# Tuning a minibinder against a CueP family protein

The surface covered by this binder was made mostly of loops on a CueP family metal-binding protein from Bacillaceae. Such loops offer exposed backbone for hydrogen bonding as well as side chains to pack against. The binder, 73 residues long, approached them with two helices and adjoining loops.

Target sequence: MLRKWIVLLTMSCMIGLIGCSNEETSLSDEEVKTMIHEYSTDQLEATSASVNANQLIVEKDNETMAYDLPEEEFFLSIAPFQNATHPCTYHSLTGCQSELTDTTFDVYIEDADGNIIVNKEMTSFNNGFIDIWLPRNEKFYVTISYQDKEAKAELSTFDDDPTCITTMQLL

Starting binder: QEYDGPYSPEALKEDRRELRRLFKRLGENGGEYNEPFRKFIDVDVDELSDDELRRLLREYYREFLRWLRRQRR

Here is the predicted structure of the unmutated complex.
Amino acid sequence: MLRKWIVLLTMSCMIGLIGCSNEETSLSDEEVKTMIHEYSTDQLEATSASVNANQLIVEKDNETMAYDLPEEEFFLSIAPFQNATHPCTYHSLTGCQSELTDTTFDVYIEDADGNIIVNKEMTSFNNGFIDIWLPRNEKFYVTISYQDKEAKAELSTFDDDPTCITTMQLL
Amino acid sequence: QEYDGPYSPEALKEDRRELRRLFKRLGENGGEYNEPFRKFIDVDVDELSDDELRRLLREYYREFLRWLRRQRR
């Protein structure tokens, strides 16, 4: 997608539909996190807005914009489910939907050394997902509980890992 | 809303693994809440080209969204 425009566009890319490398808008960590939240909650609209391990990719008005994520943090979006789910690898802020919307879960996450990283209640958005920022390049053990059921997963935050977790079934 | 995540070769590789697990579970379960997904039981996802897999993912997601809407009524 992005590779071949660099040669022609490096000198004059101020017009919008630019491949990533000529005019990269550098947002602060807080600004990109806010933008992700606003897409997830329908406060911003786009043809699509998705998050891979390294970037937020927004398609709007026939233009593609790429925003770098925080260097030290990995975006995970998790939709615990009871009955049915769908495959998901890179989370679509505007498109992914799941079963348990506006639902409060107990979320517990340890790193590989046993340090507690997350231990709190989190409420899913109206799309059924909860969003979590974790340190990059580590492994984590995640337990999510709702009522008398729980789901467990071993997750990791490397450059090719999924940002969308729809495989955690509450049993 | 349509599933609009990227269908890159990397994403499709993981999506294929997830579908394989889901369809195996559908074939083993027989559960009533899986009924609208039963038509996928006989699909061997490992035999699909990337284009066929993209079509299947879209079809599955349409059924999944339809199922979600019925649950919320």

The binder's first helix lay along target residues Pro87 to Tyr90, while its second covered Asn83 to Pro87 and Gly95 to Glu99. Every structure and binding effect described here was a computational prediction, not a measurement. In each round, a script changed the best design so far, called the parent sequence. All changes were to the binder, and any residue numbered above 73 belongs to the target.

## Round 1: Y61Q, F64N, L68Q

With Y61Q, F64N and L68Q, predicted affinity decreased sharply. In the parent sequence's second helix, Tyr61 packed against target His86 and hydrogen-bonded to the backbone of Gly95 and Gln97. Phe64 covered Ala84 to His86 and Ser98, while Leu68 lay over Gln97 to Glu99. The variant could not be placed reliably, perhaps because three polar amides could not replace that broad, largely nonpolar face.

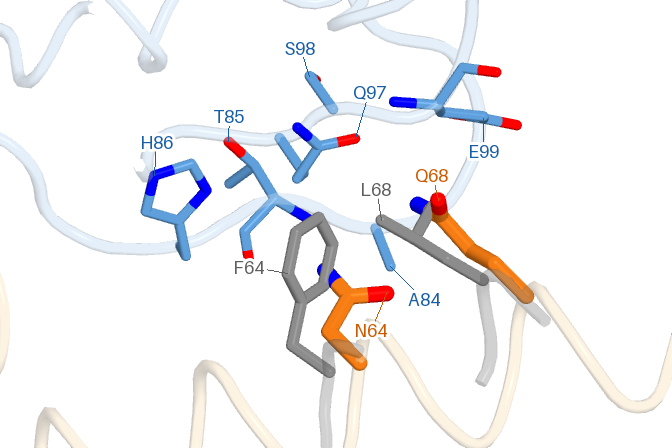
L68Q and F64N are overlaid on the earlier pose near Ala84 to His86 and Gln97 to Glu99, with old side chains gray, new ones orange and target residues blue. Only one of the repeated predictions is pictured each time, with dashes for its possible hydrogen bonds; the description keeps to bonds found in a majority of the models.

## Round 2: D15I, R25W, Y61S, L65S

The variant carrying D15I, R25W, Y61S and L65S was expected to be a much weaker binder, and it had no dependable pose. Isoleucine could not supply Asp15's hydrogen bond to target Thr89. The serines offered little of the bulk that Tyr61 and Leu65 had set against His86 and Gln97, while tryptophan replaced an arginine that only grazed the target. Any of these could have contributed.

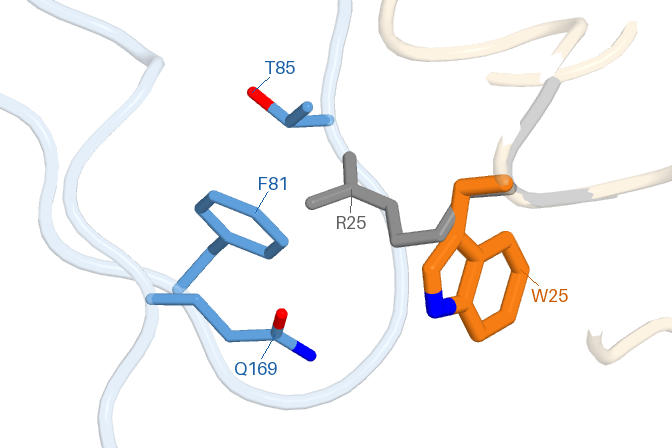
R25W is overlaid on the earlier pose beside target Phe81, Thr85 and Gln169.

## Round 3: Y3F, Y33P, L68M

Together, Y3F, Y33P and L68M left predicted affinity about level, so the parent sequence stayed. In the binder's loops, Phe3 kept target Cys96 but lost His86, and Pro33 gave up a faint touch on Asn83. Met68, flexible and still nonpolar, held Gln97 and Ser98 but not Glu99. The lost contacts appeared dispensable here.

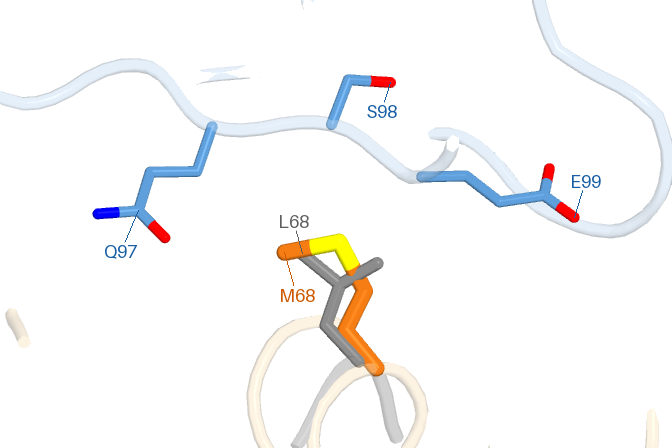
L68M is shown with target Gln97, Ser98 and Glu99.

## Round 4: D15E

D15E was expected to hurt. The longer side chain in the first helix kept the hydrogen bond to target Thr89, packed against that residue and reached its backbone too. However, binder Glu18 lost its hydrogen bond to the Cys88 backbone. Two carboxylates a helical turn apart may have crowded each other, so a local gain came at a neighbor's expense.

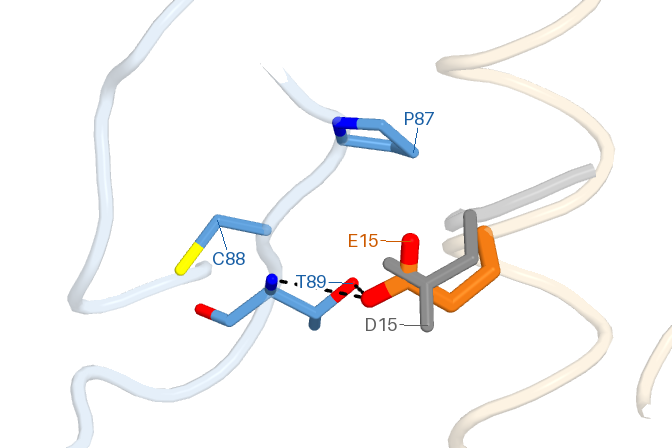
D15E is shown with target Pro87, Cys88 and Thr89.

## Round 5: D4N, Y60K, Y61T

D4N, Y60K and Y61T came out far behind in the prediction, with no trustworthy placement. Loop residue Asp4 had hydrogen-bonded to target Ser92 and Thr94. Tyr60 had packed on His86 and Pro87 while bonding to the Thr85 backbone, and Tyr61 had also leaned on His86. Tyrosine combines a flat packing surface with a polar tip, and losing that combination at both positions plausibly did much of the damage.

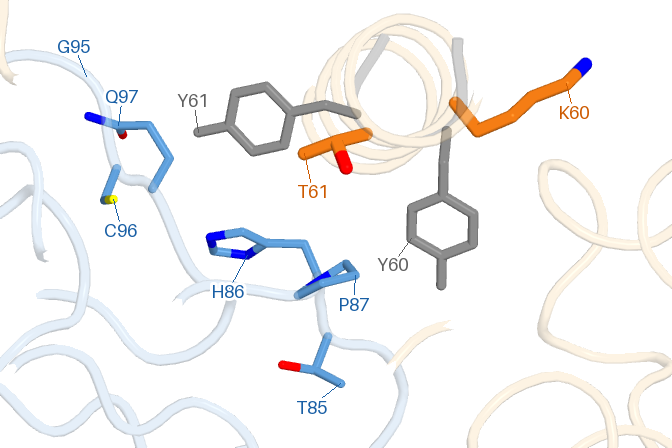
Y61T and Y60K are overlaid on the earlier pose near target Thr85 to Pro87 and Gly95 to Gln97.

## Round 6: F64Y

F64Y made little difference to predicted affinity and was not kept. The ring preserved its packing in the middle of the second helix's footprint, and its new hydroxyl bonded to target Ser98 and the Ala84 backbone. Elsewhere, binder Glu14 lost contact with Pro162. A hydroxyl must give up water to enter an interface, which may explain why the added bonds brought no net benefit.

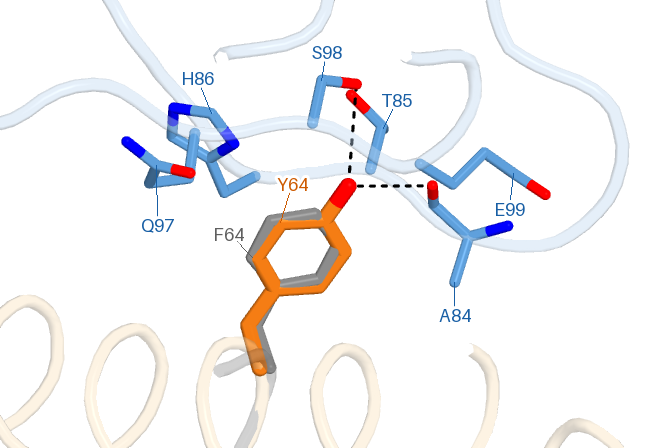
F64Y is shown with target Ala84 to His86 and Gln97 to Glu99.

## Round 7: Q1N, A11K, E18D, Y61R

Predicted affinity decreased with Q1N, A11K, E18D and Y61R. The shorter Asp18 bonded to target Thr89, abandoning Glu18's contacts with Pro87, Cys88 and Thr167. Lys11 lost alanine's packing on Tyr90, Arg61 made no stable contact, and Asn1 remained marginal. The binder shifted, gaining a bond from its Asn29 to Gln169, which apparently could not offset the losses.

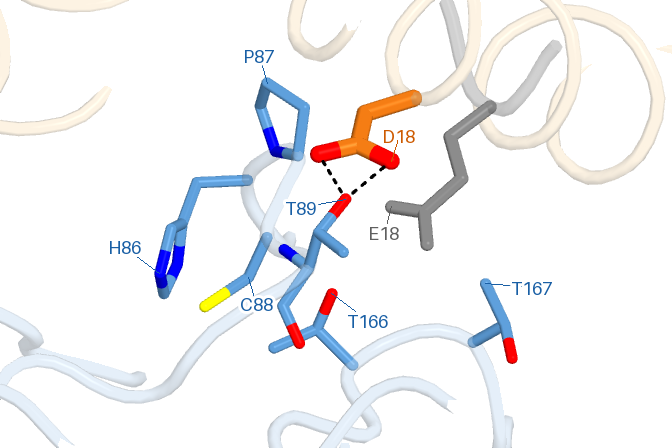
E18D is shown with target His86 to Thr89, Thr166 and Thr167.

## Round 8: G5H, E14Y, E18I, L68H

G5H, E14Y, E18I and L68H were expected to give a weaker binder. His5 made no lasting contact, Tyr14 added packing on target Cys88, and His68 bonded to the Ser98 backbone while keeping Gln97 and Glu99. Ile18 still packed on Pro87 and Thr167 but had no polar group for the Cys88 backbone. That missing bond was one possible cause among the combined changes.

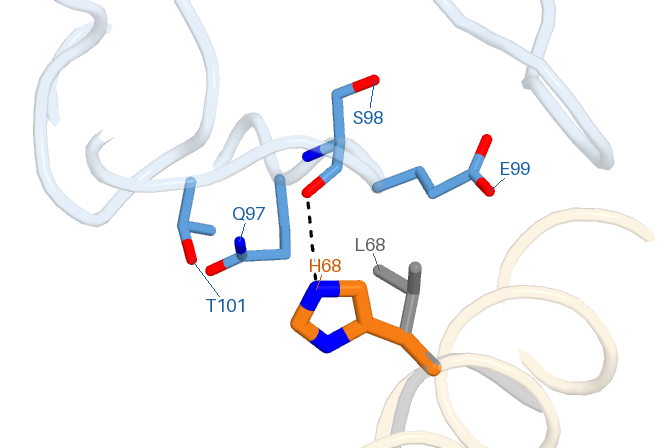
L68H is shown with target Gln97 to Glu99 and Thr101.

## Round 9: E18Q

With E18Q, predicted affinity increased greatly, and this variant became the parent sequence. Like glutamate, Gln18 packed on target Pro87 and Thr167 and bonded to the Cys88 backbone. Binder Asp4 even lost its bond to Ser92, so the contacts alone did not explain the gain. A neutral amide probably suited this spot because it kept the same reach, cost less to remove from water, and could donate hydrogen bonds as well as accept them.

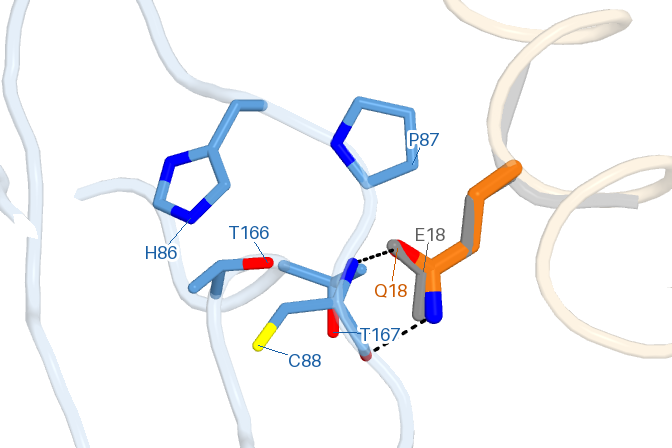
E18Q is shown with target His86 to Cys88, Thr166 and Thr167.

## Round 10: P6Q, E14K, L57F, L68M

The combination of P6Q, E14K, L57F and L68M was expected to hurt badly. Gln6 gained packing on target Tyr90, and Phe57 and Met68 kept their predecessors' partners. Lys14 traded Pro162 for the Asp160 backbone, while binder Ala11 lost Thr89 and Gln18 lost Thr167. The first helix may have been less well seated, though these modest differences did not fully explain so large a drop.

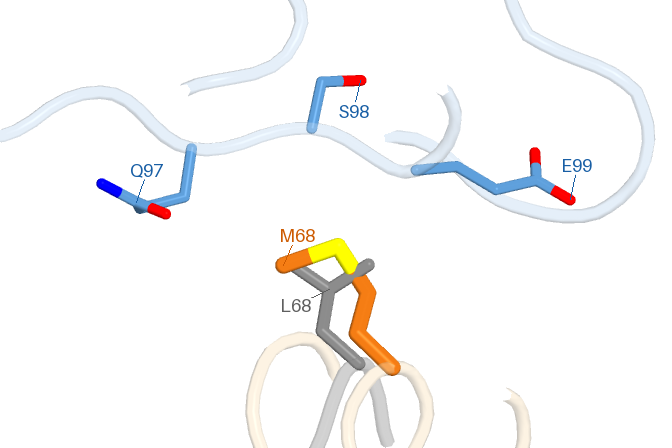
L68M is shown with target Gln97, Ser98 and Glu99.

## Round 11: E14K, Q18N, R25K, F64S

E14K, Q18N, R25K and F64S put the design far behind in the prediction and left its position uncertain. The lysines replaced a glutamate lying on target Thr89 and Pro162 and a peripheral arginine. Asn18 kept the amide but may have been too short to reach Cys88, and Ser64 removed the ring covering Ala84 to His86. Both helices were probably compromised.

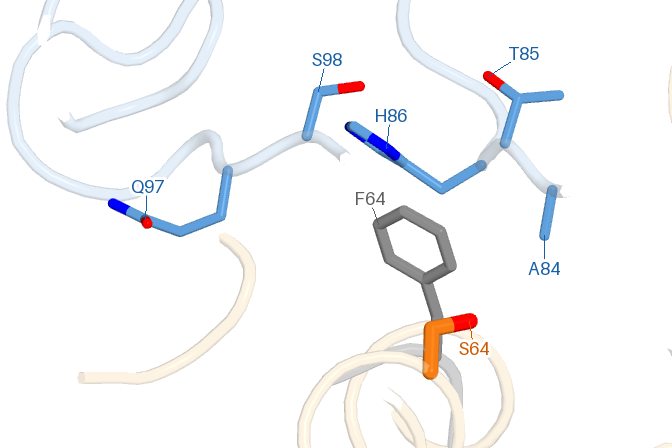
F64S is overlaid on the earlier pose near target Ala84 to His86, Gln97 and Ser98.

## Round 12: D15E, L22E, F64Y

D15E, L22E and F64Y were expected to make a stronger binder, and all were carried forward. Glu15 bonded to the side chain and backbone of target Thr89 and packed along Pro87 to Thr89. Glu22 exchanged leucine's packing on Pro87 for packing and a backbone bond at Thr85, while Tyr64 again bonded to Ala84 and Ser98. Binder Arg25 also settled against Phe81 and Gln169 and bonded to the Asn83 backbone.

Earlier, D15E alone had been predicted to hurt and F64Y to do little. A neutral residue 18 may now have made Glu15 acceptable, or Glu22 may have supplied the gain by helping position Arg25.

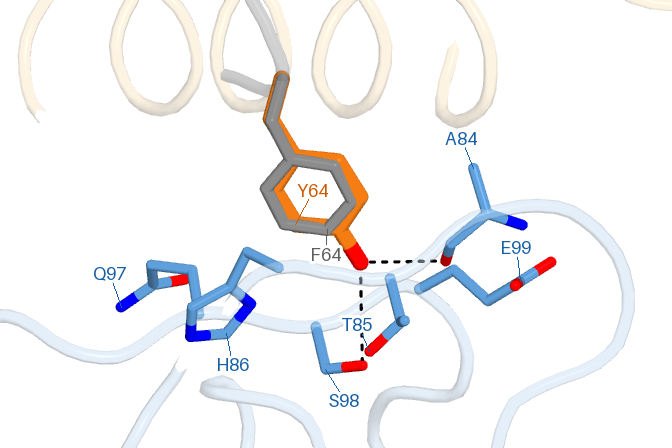
F64Y is shown with target Ala84 to His86 and Gln97 to Glu99.

## Round 13: E10R, K13R, F23L, W67Y

The design with E10R, K13R, F23L and W67Y came out ahead in the prediction and became the parent sequence. Where Glu10 had made no stable contact, Arg10 formed a salt bridge with target Asp161 and bonded to the Asp160 backbone. Tyr67 gave up tryptophan's contact with Asn83, kept Ala84 and Glu99, and added a hydrogen bond to Glu99. Positions 13 and 23 stayed off the interface. Better pairing with the target's acidic groups was a plausible explanation.

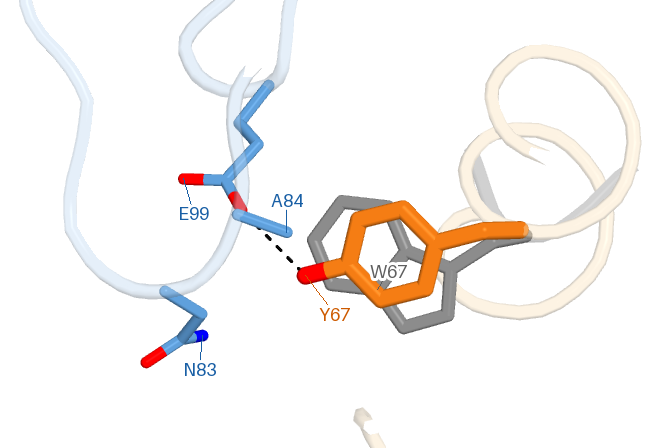
W67Y is shown with target Asn83, Ala84 and Glu99.

## Round 14: N29E

Predicted affinity decreased steeply with N29E. Neither residue held a stable target contact from this site on the first helix, yet the binder's pose shifted. The contacts offered no explanation, although the added charge might have disturbed the binder's own structure or its approach to the target.

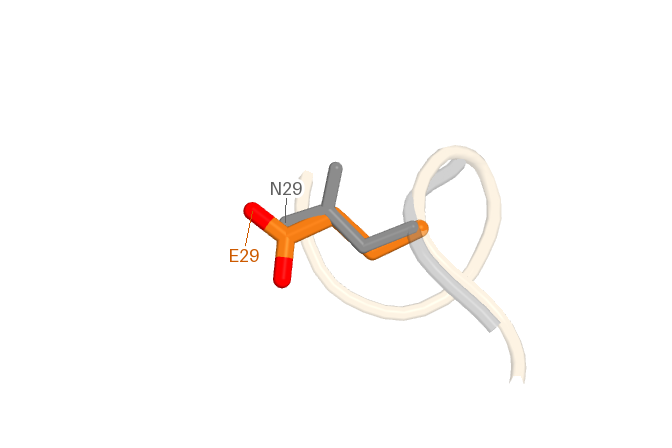
N29E is shown with the old binder laid onto the new pose and no target residue close enough to draw.

## Round 15: E22Y, L26A, L68Y

E22Y, L26A and L68Y were expected to yield a far weaker binder, for which no reliable pose emerged. Bulky rings replaced Glu22, which had bonded to the target's Thr85 backbone, and Leu68, which had lain over Gln97 to Glu99. Leu26 had only brushed Asn83 and Ala84, but shrinking it might have loosened the binder's own packing. These effects could not be separated.

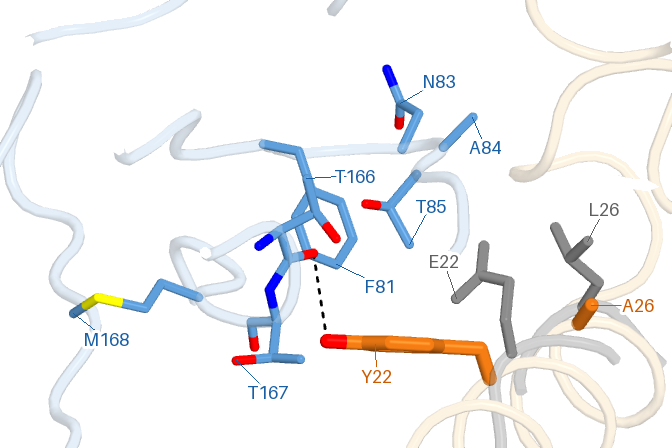
E22Y and L26A are shown near target Phe81, Asn83 to Thr85 and Thr166 to Met168.

## Round 16: G5P, Y7T, E14R, N34A

G5P, Y7T, E14R and N34A were expected to help, and they entered the parent sequence. Glu14 had by then only skimmed target Thr89, whereas Arg14 bonded to Thr89 and the Cys88 backbone and packed on Pro162. Binder Arg10 lost its bond to the Asp160 backbone, and Ala11 and Glu15 lost packing on Thr89. Arginine's reach and branched, hydrogen-bond-donating tip offered the most visible explanation, but the three loop changes, none in stable target contact, could have acted indirectly.

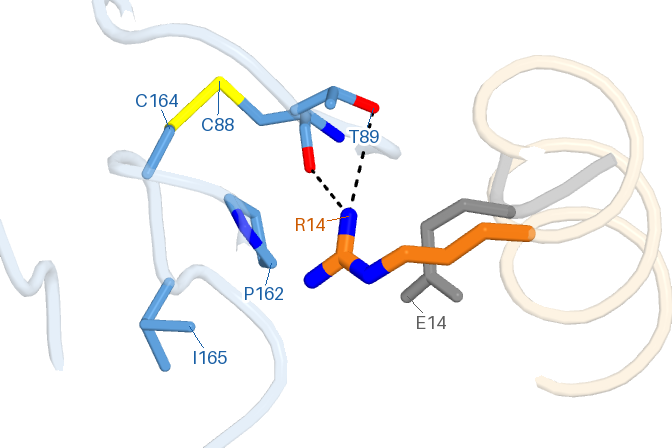
E14R is shown with target Cys88, Thr89, Pro162, Cys164 and Ile165.

## Round 17: R14P, R25A, Y64W

With R14P, R25A and Y64W, the design came out a long way behind in the prediction. Pro14 lost all of arginine's contacts and probably strained the helix. Ala25 touched target Thr167 but no longer reached Phe81, Asn83 or Gln169. Trp64 kept the ring packing, with its hydrogen bonds redirected to His86 and the Gln97 backbone. The pose shifted, and binder Glu15 and Glu22 also lost contacts, suggesting that the first helix had lost its anchoring.

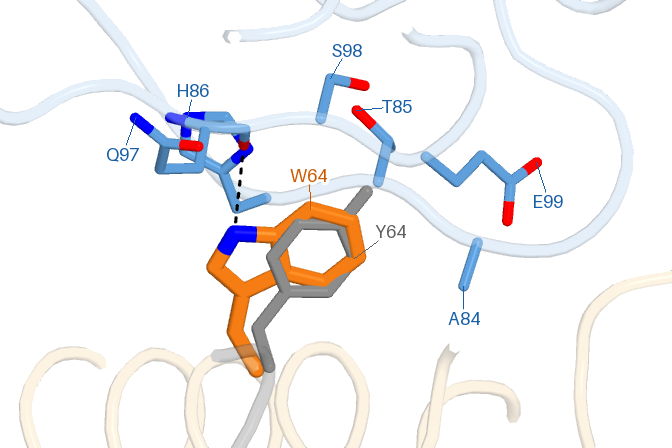
Y64W is shown with target Ala84 to His86 and Gln97 to Glu99.

## Round 18: R10M

R10M finished about even in the prediction, and the parent sequence was retained. Arg10's salt bridge, now with target Asp160, gave way to simple packing by methionine. The charge pair therefore seemed optional, and the gain in round 13 may have owed more to removing Glu10 or to the accompanying changes.

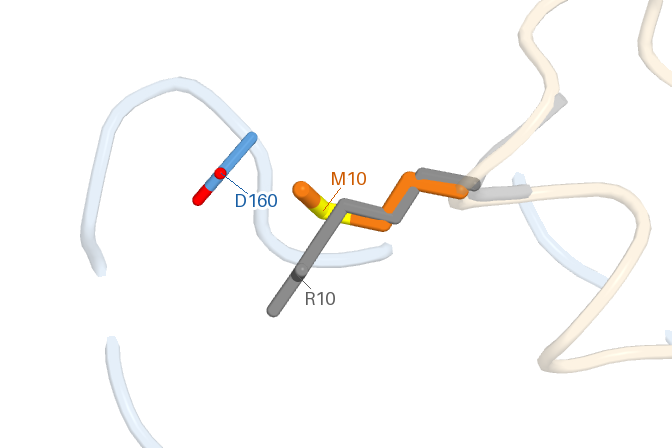
R10M is shown with target Asp160.

## What the target wanted from a binder

The best design came from round 16 and combined the changes of rounds 9, 12, 13 and 16. It had a confidently modelled interface and was expected to be a much stronger binder than the starting design.

Final binder: QEYDPPTSPRALRRERRQLRRELKRLGENGGEYAEPFRKFIDVDVDELSDDELRRLLREYYREYLRYLRRQRR

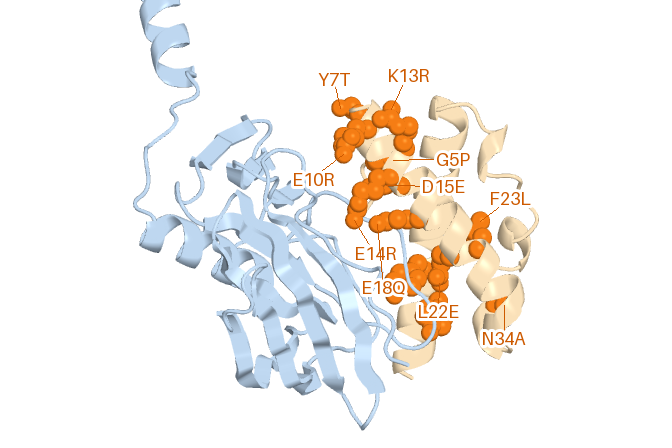
The whole final complex is shown with the target pale blue, the binder pale orange and side chains that differ from the start as orange spheres.

On the binder's first helix, the predictions favored long polar side chains that could reach the target's loop backbone. The clearest case was neutral Gln18, which bonded to Cys88 while packing on Pro87 and Thr167. Arg14 and Glu15 served Cys88 and Thr89, Glu22 served Thr85, and Arg25 reached Asn83, although the support for these came from combined changes. Position 10 accepted either arginine or methionine beside Asp160.

On the second helix, the predictions favored aromatic rings at 60, 61 and 64 around target His86, with phenylalanine and tyrosine about equal at 64. Tyr67 paired with Glu99. Leucines at 19 and 57 covered Pro87, and those at 65 and 68 covered Gln97, with methionine tolerated at 68.

The predictions argued against combinations that stripped out the central rings, shortened residue 18 or put proline at 14. They also disfavored glutamate at 18 or 29, and at 15 while residue 18 remained acidic. Added hydrogen bonds were not enough by themselves, and their predicted value seemed to depend on the charge and fit of the surrounding side chains.